The binder, a nanobody, covers a largely helical surface of a CobQ/CobB/MinD/ParA nucleotide binding domain-containing protein from Actinomycetes. All structures and outcomes described here are computed, and none has been tested by experiment.

Target sequence: MARVHVIANQKGGVGKTTVTVNLAAVVADTLGGSTDAPPVLGVSTDPQASMLEWANRVGDALPFDFEQCHDNPALLSKLRDIDRYAHIFVDTPGSLEDESILRTVLAQADDVIVPLEPEPMSFSPAARSIQRLVVPLGVPWRVLLNNWDPRDGEADLTQTREYAAARGWPCFNTVVRHYKLHTRASAEGVTVVQYAKNRVALEARQDFFKLALEVLGGQGGTARHAAVSANGDPANDATVGVYGVNAGEHAREA

Starting nanobody: QVQLVESGGGLVQAGGSLRLSCAASGSDFSDYIMGWYRQAPGKERELVAAIGPNGRRTYYADSVKGRFTISRDNAKNTVYLQMNSLKPEDTAVYYCAAVLTRARRMYWGQGTQVTVSS

Here is the predicted structure of the unmutated complex.
């Protein structure tokens, strides 16, 4: 069965589409699938079809299959059953008004990636998304520190990590840096795997490759929030010694 | 179902070189993402380098870029880590890891000690 990875945060502009597209591309490229039978599906639930526009501009080089599903709740409720893919990455609506679609997608999640920008204006919206929508699912989830600009220094990154730690939020070790290339890549219809000769694109690709390994390998932050699973079995997590309890097998509700 | 056996660790002076090898047994080596992790005493295990199934994509931690090179030989079911310009900070147990492309499971080797003396 395919593994369903949902990128979720109800705050707009936190980079959900960029993360979804580039993570899907890097995972597909890394796994070495052909364009005839790629091991990865990208799913957009955005009614503005932003991910479809990106896919159309990339042309033949896109390393994953794409589906636009904002008006197809039957497909969204059956994502787990699609067995021709190894991984499905789902971009979610960025608006509170699309909660029904968001809940349908989240019900299919094997795990949730919560992008969080390293700025205080992002903290409360992320906290609401986590508390209302993610924690109740009982699936593994982690915060992704996204759009960090190293030129602003590390203070914002440190503050964001402290905010997450105070709330027991598990975080990816990977930080995805802010790249002006992502805006230009969307306009030019390319992904980070296609810009191999540009030093900034190579750095962005390294961020997403490191993230892909954490997503695929089950590696993650050492902190877990207090969401209670019926089983709580730590059988497949090398970080169990940090907490003594790991949520590896309590990750699904389906 | 893969078994991983590391070799090539040892004691080396700062500025020296070592080549780690990881032999994989089991099916479908060409379906794995291969990686090298390291763990120093009292620290969390960290990713050092990784390589995709077809060898075209690589990752290096910032602390090892330009000094370490990961490679793989799919005909021999082996992944390598060439470590040059070694520093005392590189002292750790080095673990080979494999991620199957269609699973959420990592497979780990037993580890090989690398010690860099000043």
């Amino acid at each position: 069965m395919a593994r369903v990875h949902v990128i979720a945060n109800q705050k707009g502009g936190v980079g959900k589409t960029t993360v979804t597209v580039n993570l899907a591309a890097v995972v597909a490229d890394t796994l070495g699938g052909s364009t005839d039978a790629p091991p990865v599906l990208g799913v957009s639930t955005d009614p503005q079809a932003s991910m479809l526009e990106w896919a159309n501009r990339v042309g033949d080089a896109l390393p994953f299959d794409f589906e636009q599903c904002h008006d197809n709740p039957a497909l969204l409720s059956k994502l787990r059953d699609i067995d021709r893919y190894a991984h499905i990455f789902v971009d979610t609506p960025g608006s509170l008004e699309d909660e029904s679609i968001l809940r349908t997608v989240l019900a299919q999640a094997d795990d949730v990636i919560v992008p969080l920008e390293p700025e205080p204006m992002s903290f409360s919206p992320a906290a609401r998304s986590i508390q209302r929508l993610v924690v109740p699912l009982g699936v593994p989830w982690r915060v992704l520190l996204n759009n960090w600009d190293p030129r602003d220094g590390e203070a914002d990154l440190t503050q964001t990590r402290e905010y997450a730690a105070a709330r027991g939020w598990p975080c990816f070790n990977t930080v995805v840096r802010h790249y002006k290339l992502h805006t230009r890549a969307s306009a030019e219809g390319v992904t980070v795997v296609q810009y191999a000769k540009n030093r900034v694109a190579l750095e962005a690709r390294q961020d997403f490759f490191k993230l892909a390994l954490e997503v695929l390998g089950g590696q993650g932050g050492t902190a877990r929030h207090a969401a209670v699973s019926a089983n709580g079995d730590p059988a497949n997590d090398a970080t169990v010694g940090v907490y003594g309890v790991n949520a590896g097998e309590h990750a699904r509700e389906a | 179902q893969v078994q991983l056996v590391e070799s090539g660790g040892g004691l080396v002076q700062a500025g020296g070189s070592l080549r780690l090898s990881c032999a994989a047994s089991g099916s479908d080596f060409s379906d794995y993402i291969m990686g090298w992790y390291r763990q120093a005493p009292g620290k969390e295990r960290e990713l050092v380098a990784a390589i995709g199934p077809n060898g075209r994509r690589t990752y290096y931690a910032d602390s090892v870029k330009g000094r370490f090179t990961i490679s793989r030989d799919n005909a021999k079911n082996t992944v390598y880590l060439q470590m040059n310009s070694l520093k005392p900070e590189d002292t750790a147990v080095y673990y080979c890891a494999a991620v199957l492309t269609r699973a959420r499971r990592m497979y780990w080797g037993q580890g090989t000690q690398v010690t860099v003396s000043s």

Residues are numbered sequentially along each chain, without an antibody numbering scheme. In the starting model, the nanobody's CDR2 faces target D29, T30 and the helix bearing R205, Q206, F209 and K210. CDR1 reaches target T30 and L213, while CDR3 lies against R3, L31, H87, L216 and G217. Each step mutates the current lead, initially the starting design, and is compared with it.

With P53M in CDR2, the modelled interface deteriorates sharply. Binder P53 rests against target T30, and the variant cannot be placed with confidence. Proline's ring may hold the loop in a shape that a long, flexible methionine does not support.

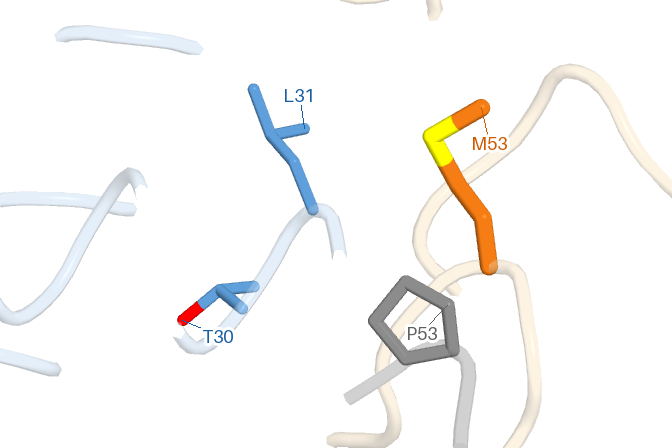
P53M beside target T30 and L31, with the old side chain in gray, the new one in orange and target residues in blue. Here and below, any dashes link polar atoms that lie close in one sampled model; the text follows the consensus of the predictions, so the two can differ.

A50V, also in CDR2, makes the modelled interface deteriorate. The alanine packs against target F209, and the valine variant has no reliable pose. There may be little room for a branched side chain beside that ring.

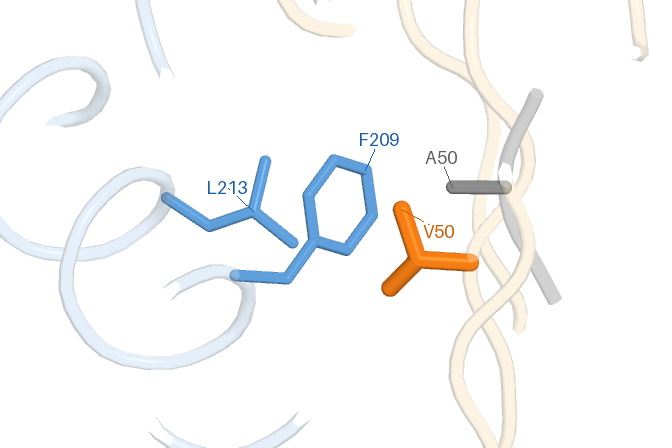
A50V with target F209 and L213.

Under the CDR2 pair P53S/Y59F, the modelled interface deteriorates. The mutations remove the proline next to target T30 and the hydroxyl of a tyrosine lying on target Q206, F209 and K210. The variant's placement is uncertain, and the two effects cannot be separated.

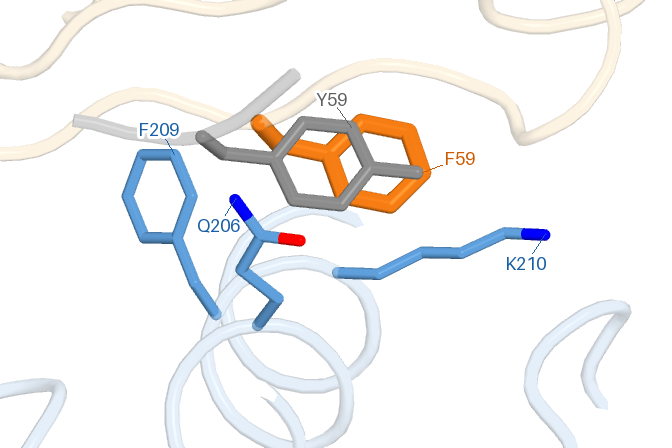
Y59F with target Q206, F209 and K210.

I33L/T58E brings a large deterioration in the modelled interface. In the current lead, I33 of CDR1 packs on target T30 and L213, and T58 of CDR2 has a backbone hydrogen bond with target Q206. No dependable pose emerges, so either the reshaped hydrophobic side chain or the added charge could be responsible.

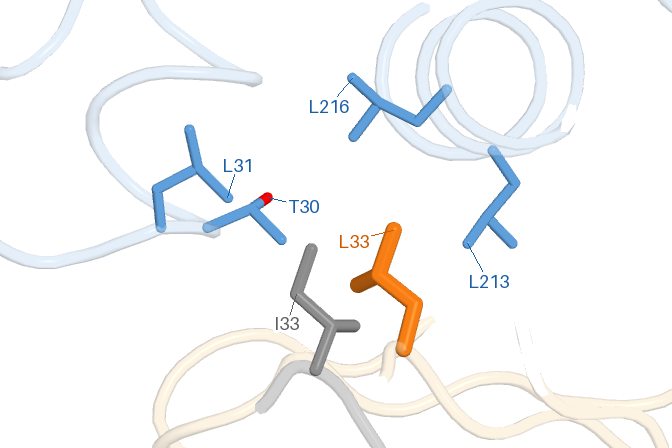
I33L with target T30, L31, L213 and L216.

With R57L in CDR2, the modelled interface improves greatly. The arginine forms a salt bridge with target D29 but also lies against the like-charged R205. Leucine packs on both and on F209, probably relieving repulsion while covering nonpolar surface. As the pose shifts, binder R56 takes over the salt bridge, I33 reaches target F209 and T101 reaches L216, although V99 leaves G217. This variant becomes the current lead.

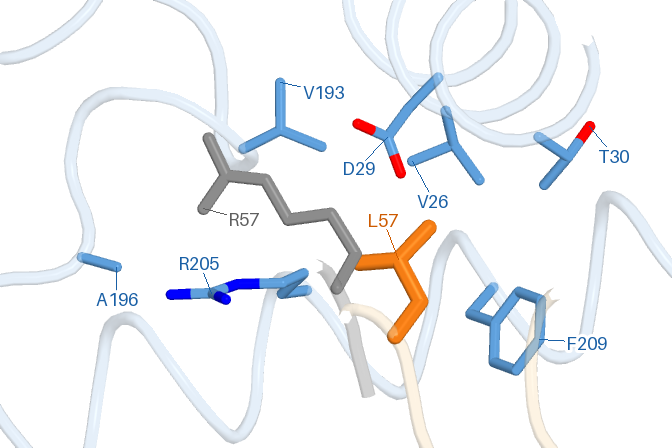
R57L among target V26, D29, T30, V193, R205 and F209.

R104A in CDR3 improves the modelled interface by a wide margin. The arginine has a salt bridge with target D111, hydrogen bonds to the backbone of V215 and G218, and packing that includes H87 and L216, but it sits close to the positive R3. Alanine keeps only the packing on R3 and L216, in a shifted pose. Shedding bulk and repulsion apparently outweighs the lost polar bonds, and the mutation is carried forward.

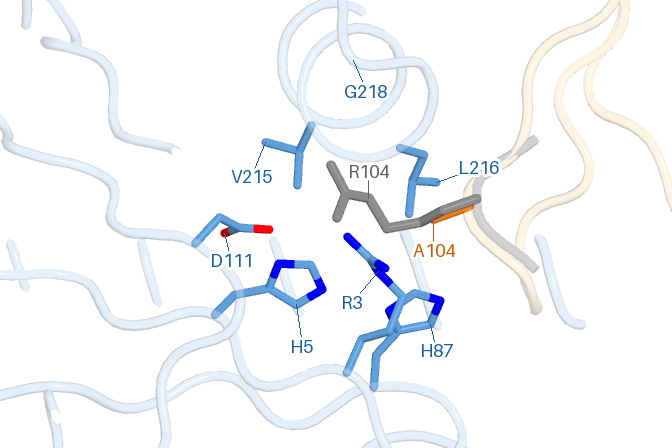
R104A with target R3, H87, D111, V215, L216 and G218.

After A50F/A104W, the modelled interface deteriorates markedly. Binder F50 extends beyond target F209 to L213 and V242, while W104 leaves R3 and lies on L213, L216 and G217. The nanobody shifts, gaining an N54 hydrogen bond to target D29 and L57 packing on V26. However, I33 loses target F209 and L213, and Y59 loses Q206, which suggests that the added rings displace established contacts.

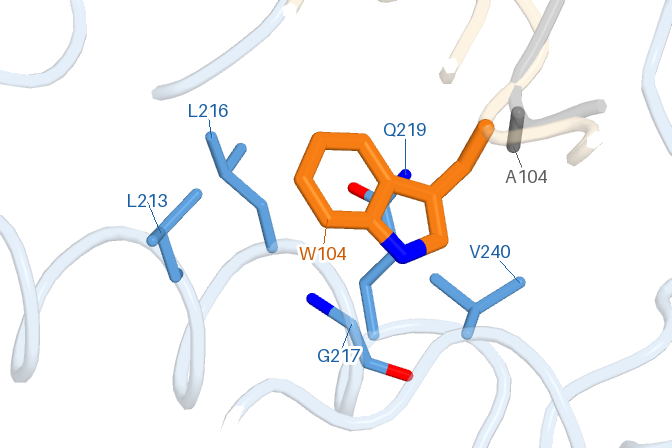
A104W near target L213, L216 and G217, with the old binder laid onto the new pose.

R105K in CDR3 leaves the modelled interface essentially unchanged. The pose moves, but both side chains are positive and only graze target L216. Arginine is retained.

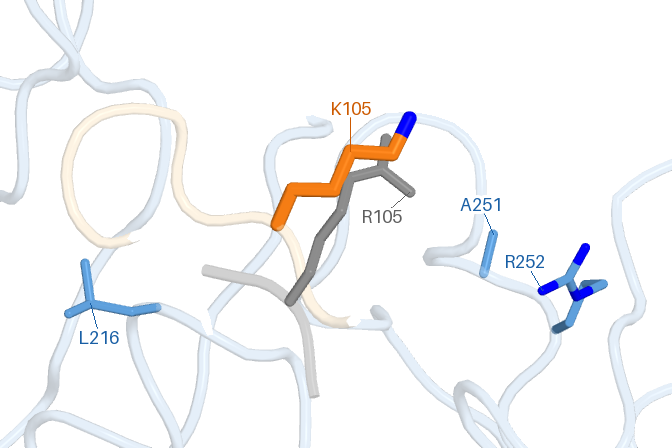
R105K with target L216, A251 and R252.

For Y107W, at the end of CDR3, the modelled interface holds steady. Despite a shift in pose, neither ring makes a lasting contact with the target, and the current lead stays as it is.

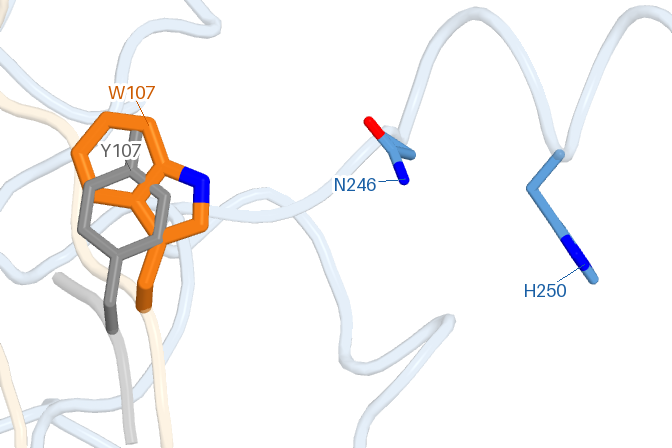
Y107W with target N246 and H250.

T101L in CDR3 causes the modelled interface to deteriorate severely. Leucine preserves the packing on target L31 and L216 and the backbone hydrogen bond to H87, but replaces threonine's hydrogen bond to T30 with packing alone. In the shifted pose, binder Y59 and Y60 lose target Q206, and L57 loses D29. Binder Y59 gains a hydrogen bond to target K210, while K65 approaches the like-charged R177. The larger side chain seems to disturb the seating of the whole nanobody.

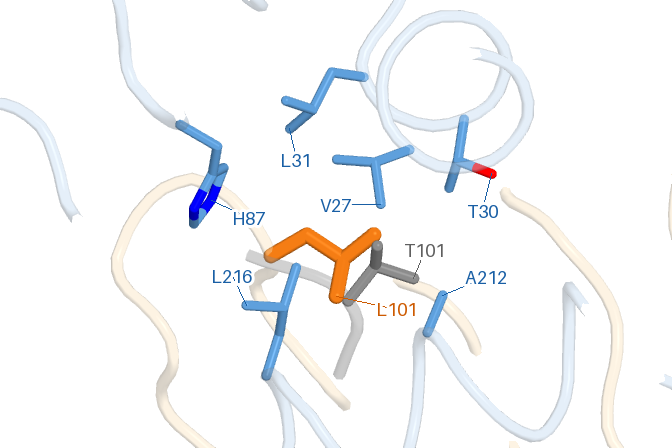
T101L with target T30, L31, H87 and L216.

With A104W alone, the modelled interface deteriorates steeply. Tryptophan keeps target R3 and L216 and adds H5, D110 and D111 as the pose shifts. Crowding a bulky ring against these polar residues is a plausible cost. This mutation could be enough to explain the result of A50F/A104W, leaving the effect of A50F unknown.

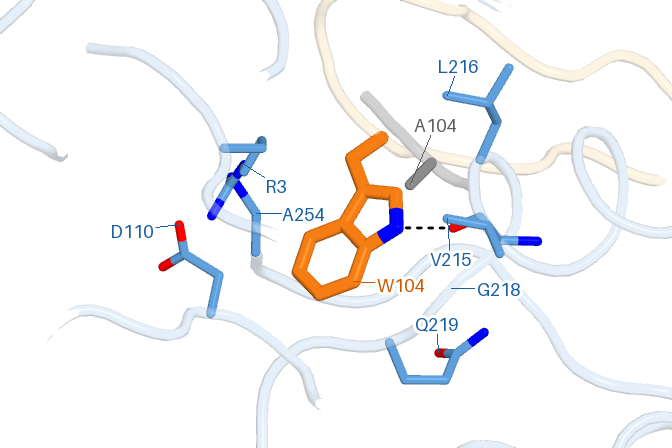
A104W with target R3, D110, V215, L216 and G218.

The modelled interface improves with L57W/Y107F. Where leucine packs on target D29, R205 and F209, tryptophan keeps R205 and F209, reaches V26, V192 and V193, and hydrogen bonds to D29. The indole suits a nonpolar patch with an acidic edge, since it offers both a broad ring and an NH donor. The pose shifts, and framework L47 gains target K210. Binder position 107 still has no stable contact, so the contacts point to W57, though it is not tested alone. Both mutations enter the current lead.

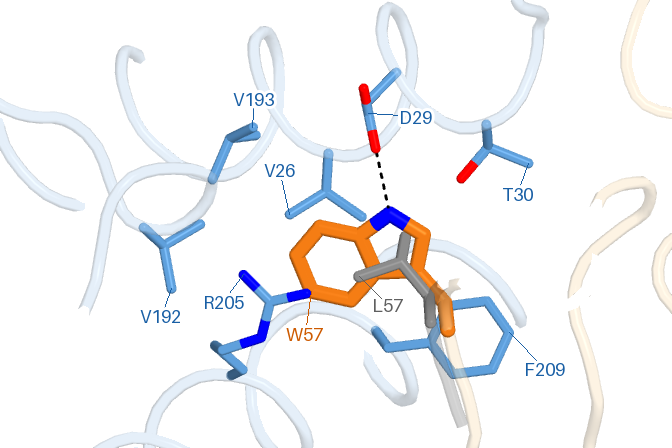
L57W among target V26, D29, V192, V193, R205 and F209.

A104S makes no appreciable difference to the modelled interface. In a shifted pose, serine keeps the packing on target L216 and loses that on R3. Small size appears to matter more here than polarity, and alanine stays.

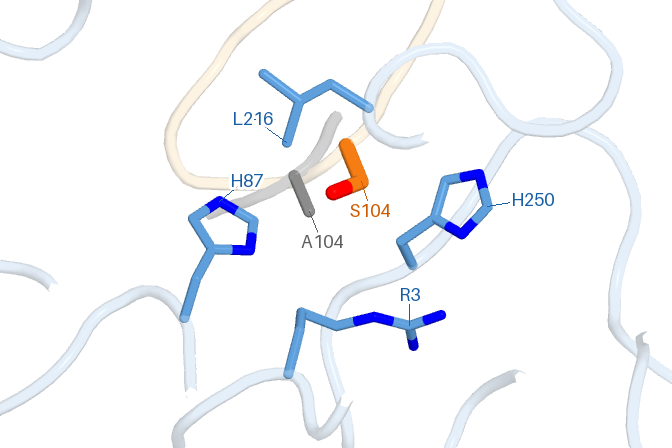
A104S with target R3, H87 and L216.

With T58I/R105K, the modelled interface remains about the same. Threonine and isoleucine alike only brush target Q206 and F209. Binder R105 has a backbone-to-backbone hydrogen bond with target L216, whereas lysine makes only marginal contact, at no evident cost. Neither mutation is kept.

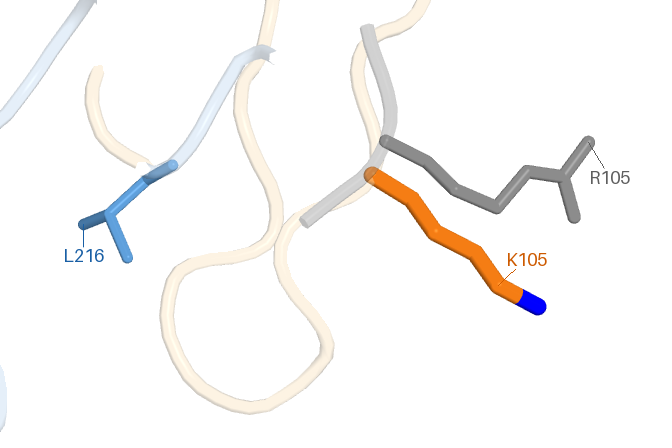
R105K beside target L216.

V99P/A103H in CDR3 leads to a pronounced deterioration of the modelled interface. In the current lead, V99 packs on target L213, L216 and G217, while A103 scarcely meets R3. The variant lacks a trustworthy pose. Proline may distort the loop, but a contribution from histidine cannot be excluded.

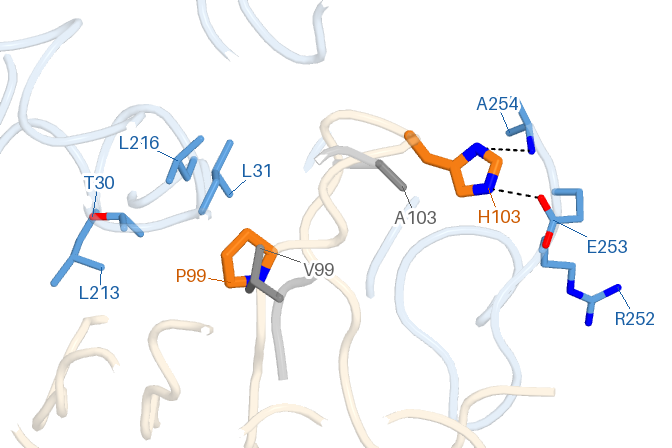
V99P/A103H with target T30, L31, L213 and L216.

Given Y59W/V99A, the modelled interface deteriorates substantially. Binder W59 covers target Q206, F209 and K210 as tyrosine does, but A99 loses L216 and barely reaches L213 and G217. The pose shifts, separating binder W57 from target V192 and breaking the Y60 backbone hydrogen bond to Q206. Lost hydrophobic packing at position 99 and extra bulk at 59 may both contribute.

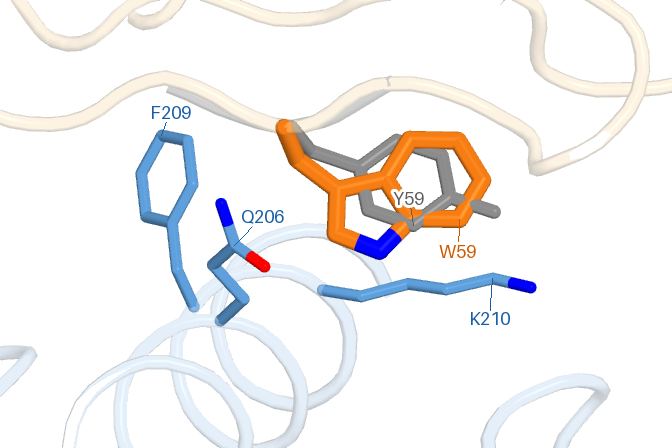
Y59W with target Q206, F209 and K210, with the old binder laid onto the new pose.

On T101R/R102K in CDR3, the modelled interface deteriorates strongly. Binder T101 packs on target L31 and L216 and has a backbone hydrogen bond to H87, whereas R102 only skims L31, P39, A86 and H87. The variant cannot be positioned reliably. A long, charged residue between the leucines is the likelier cause, in keeping with T101L, although the mutations are not separated.

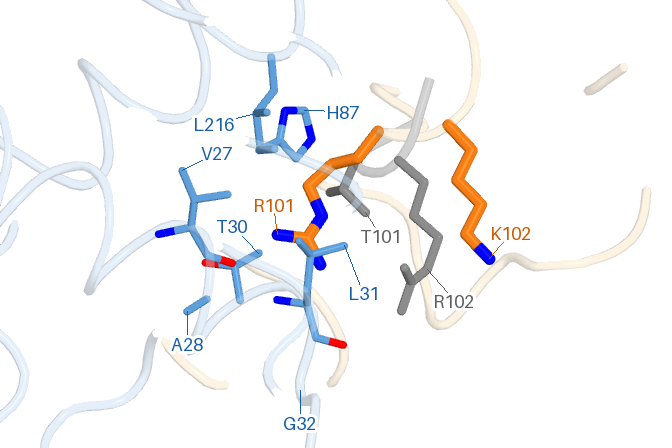
T101R/R102K near target T30, L31, H87 and L216, with the variant laid onto the earlier design's pose.

The best design overall is R57W/R104A/Y107F relative to the start. Its interface is predicted with confidence and is greatly improved over the starting model.

Final nanobody: QVQLVESGGGLVQAGGSLRLSCAASGSDFSDYIMGWYRQAPGKERELVAAIGPNGRWTYYADSVKGRFTISRDNAKNTVYLQMNSLKPEDTAVYYCAAVLTRAARMFWGQGTQVTVSS

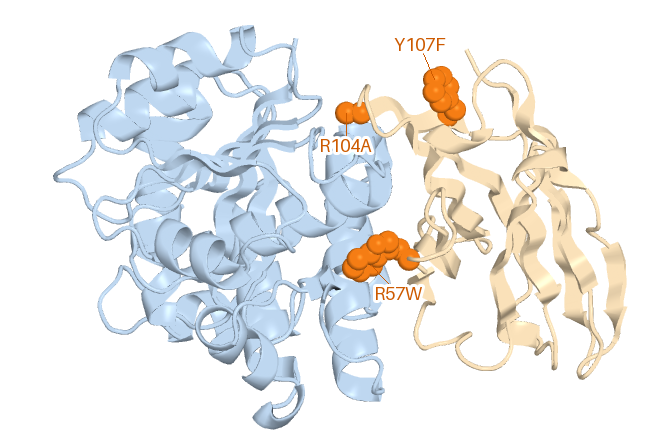
The final complex, with the target in pale blue, the binder in pale orange and the side chains that differ from the start as orange spheres.

For this target, the predictions favor a large, uncharged side chain at binder position 57, with tryptophan covering target V26, V192, V193, R205 and F209 and hydrogen bonding to D29. Neighboring binder R56 supplies the salt bridge to D29. At position 104, beside target R3 and L216, they favor a small residue such as alanine or serine.

The rest of the modelled interface rests on binder I33, L47, V99 and M106 along the target helix from F209 to G217, with Y59 and the Y60 backbone at Q206. The predictions also favor keeping a compact threonine at 101 against target L31 and L216, alanine at 50 and proline at 53. Support for I33, Y59 and V99 comes only from their contacts and from paired mutations. Positions 58, 105 and 107 tolerate some substitution. The features to avoid are positive charge facing target R205 or R3 and added bulk at binder positions 50, 53, 101 and 104, even where a larger residue touches more of the target.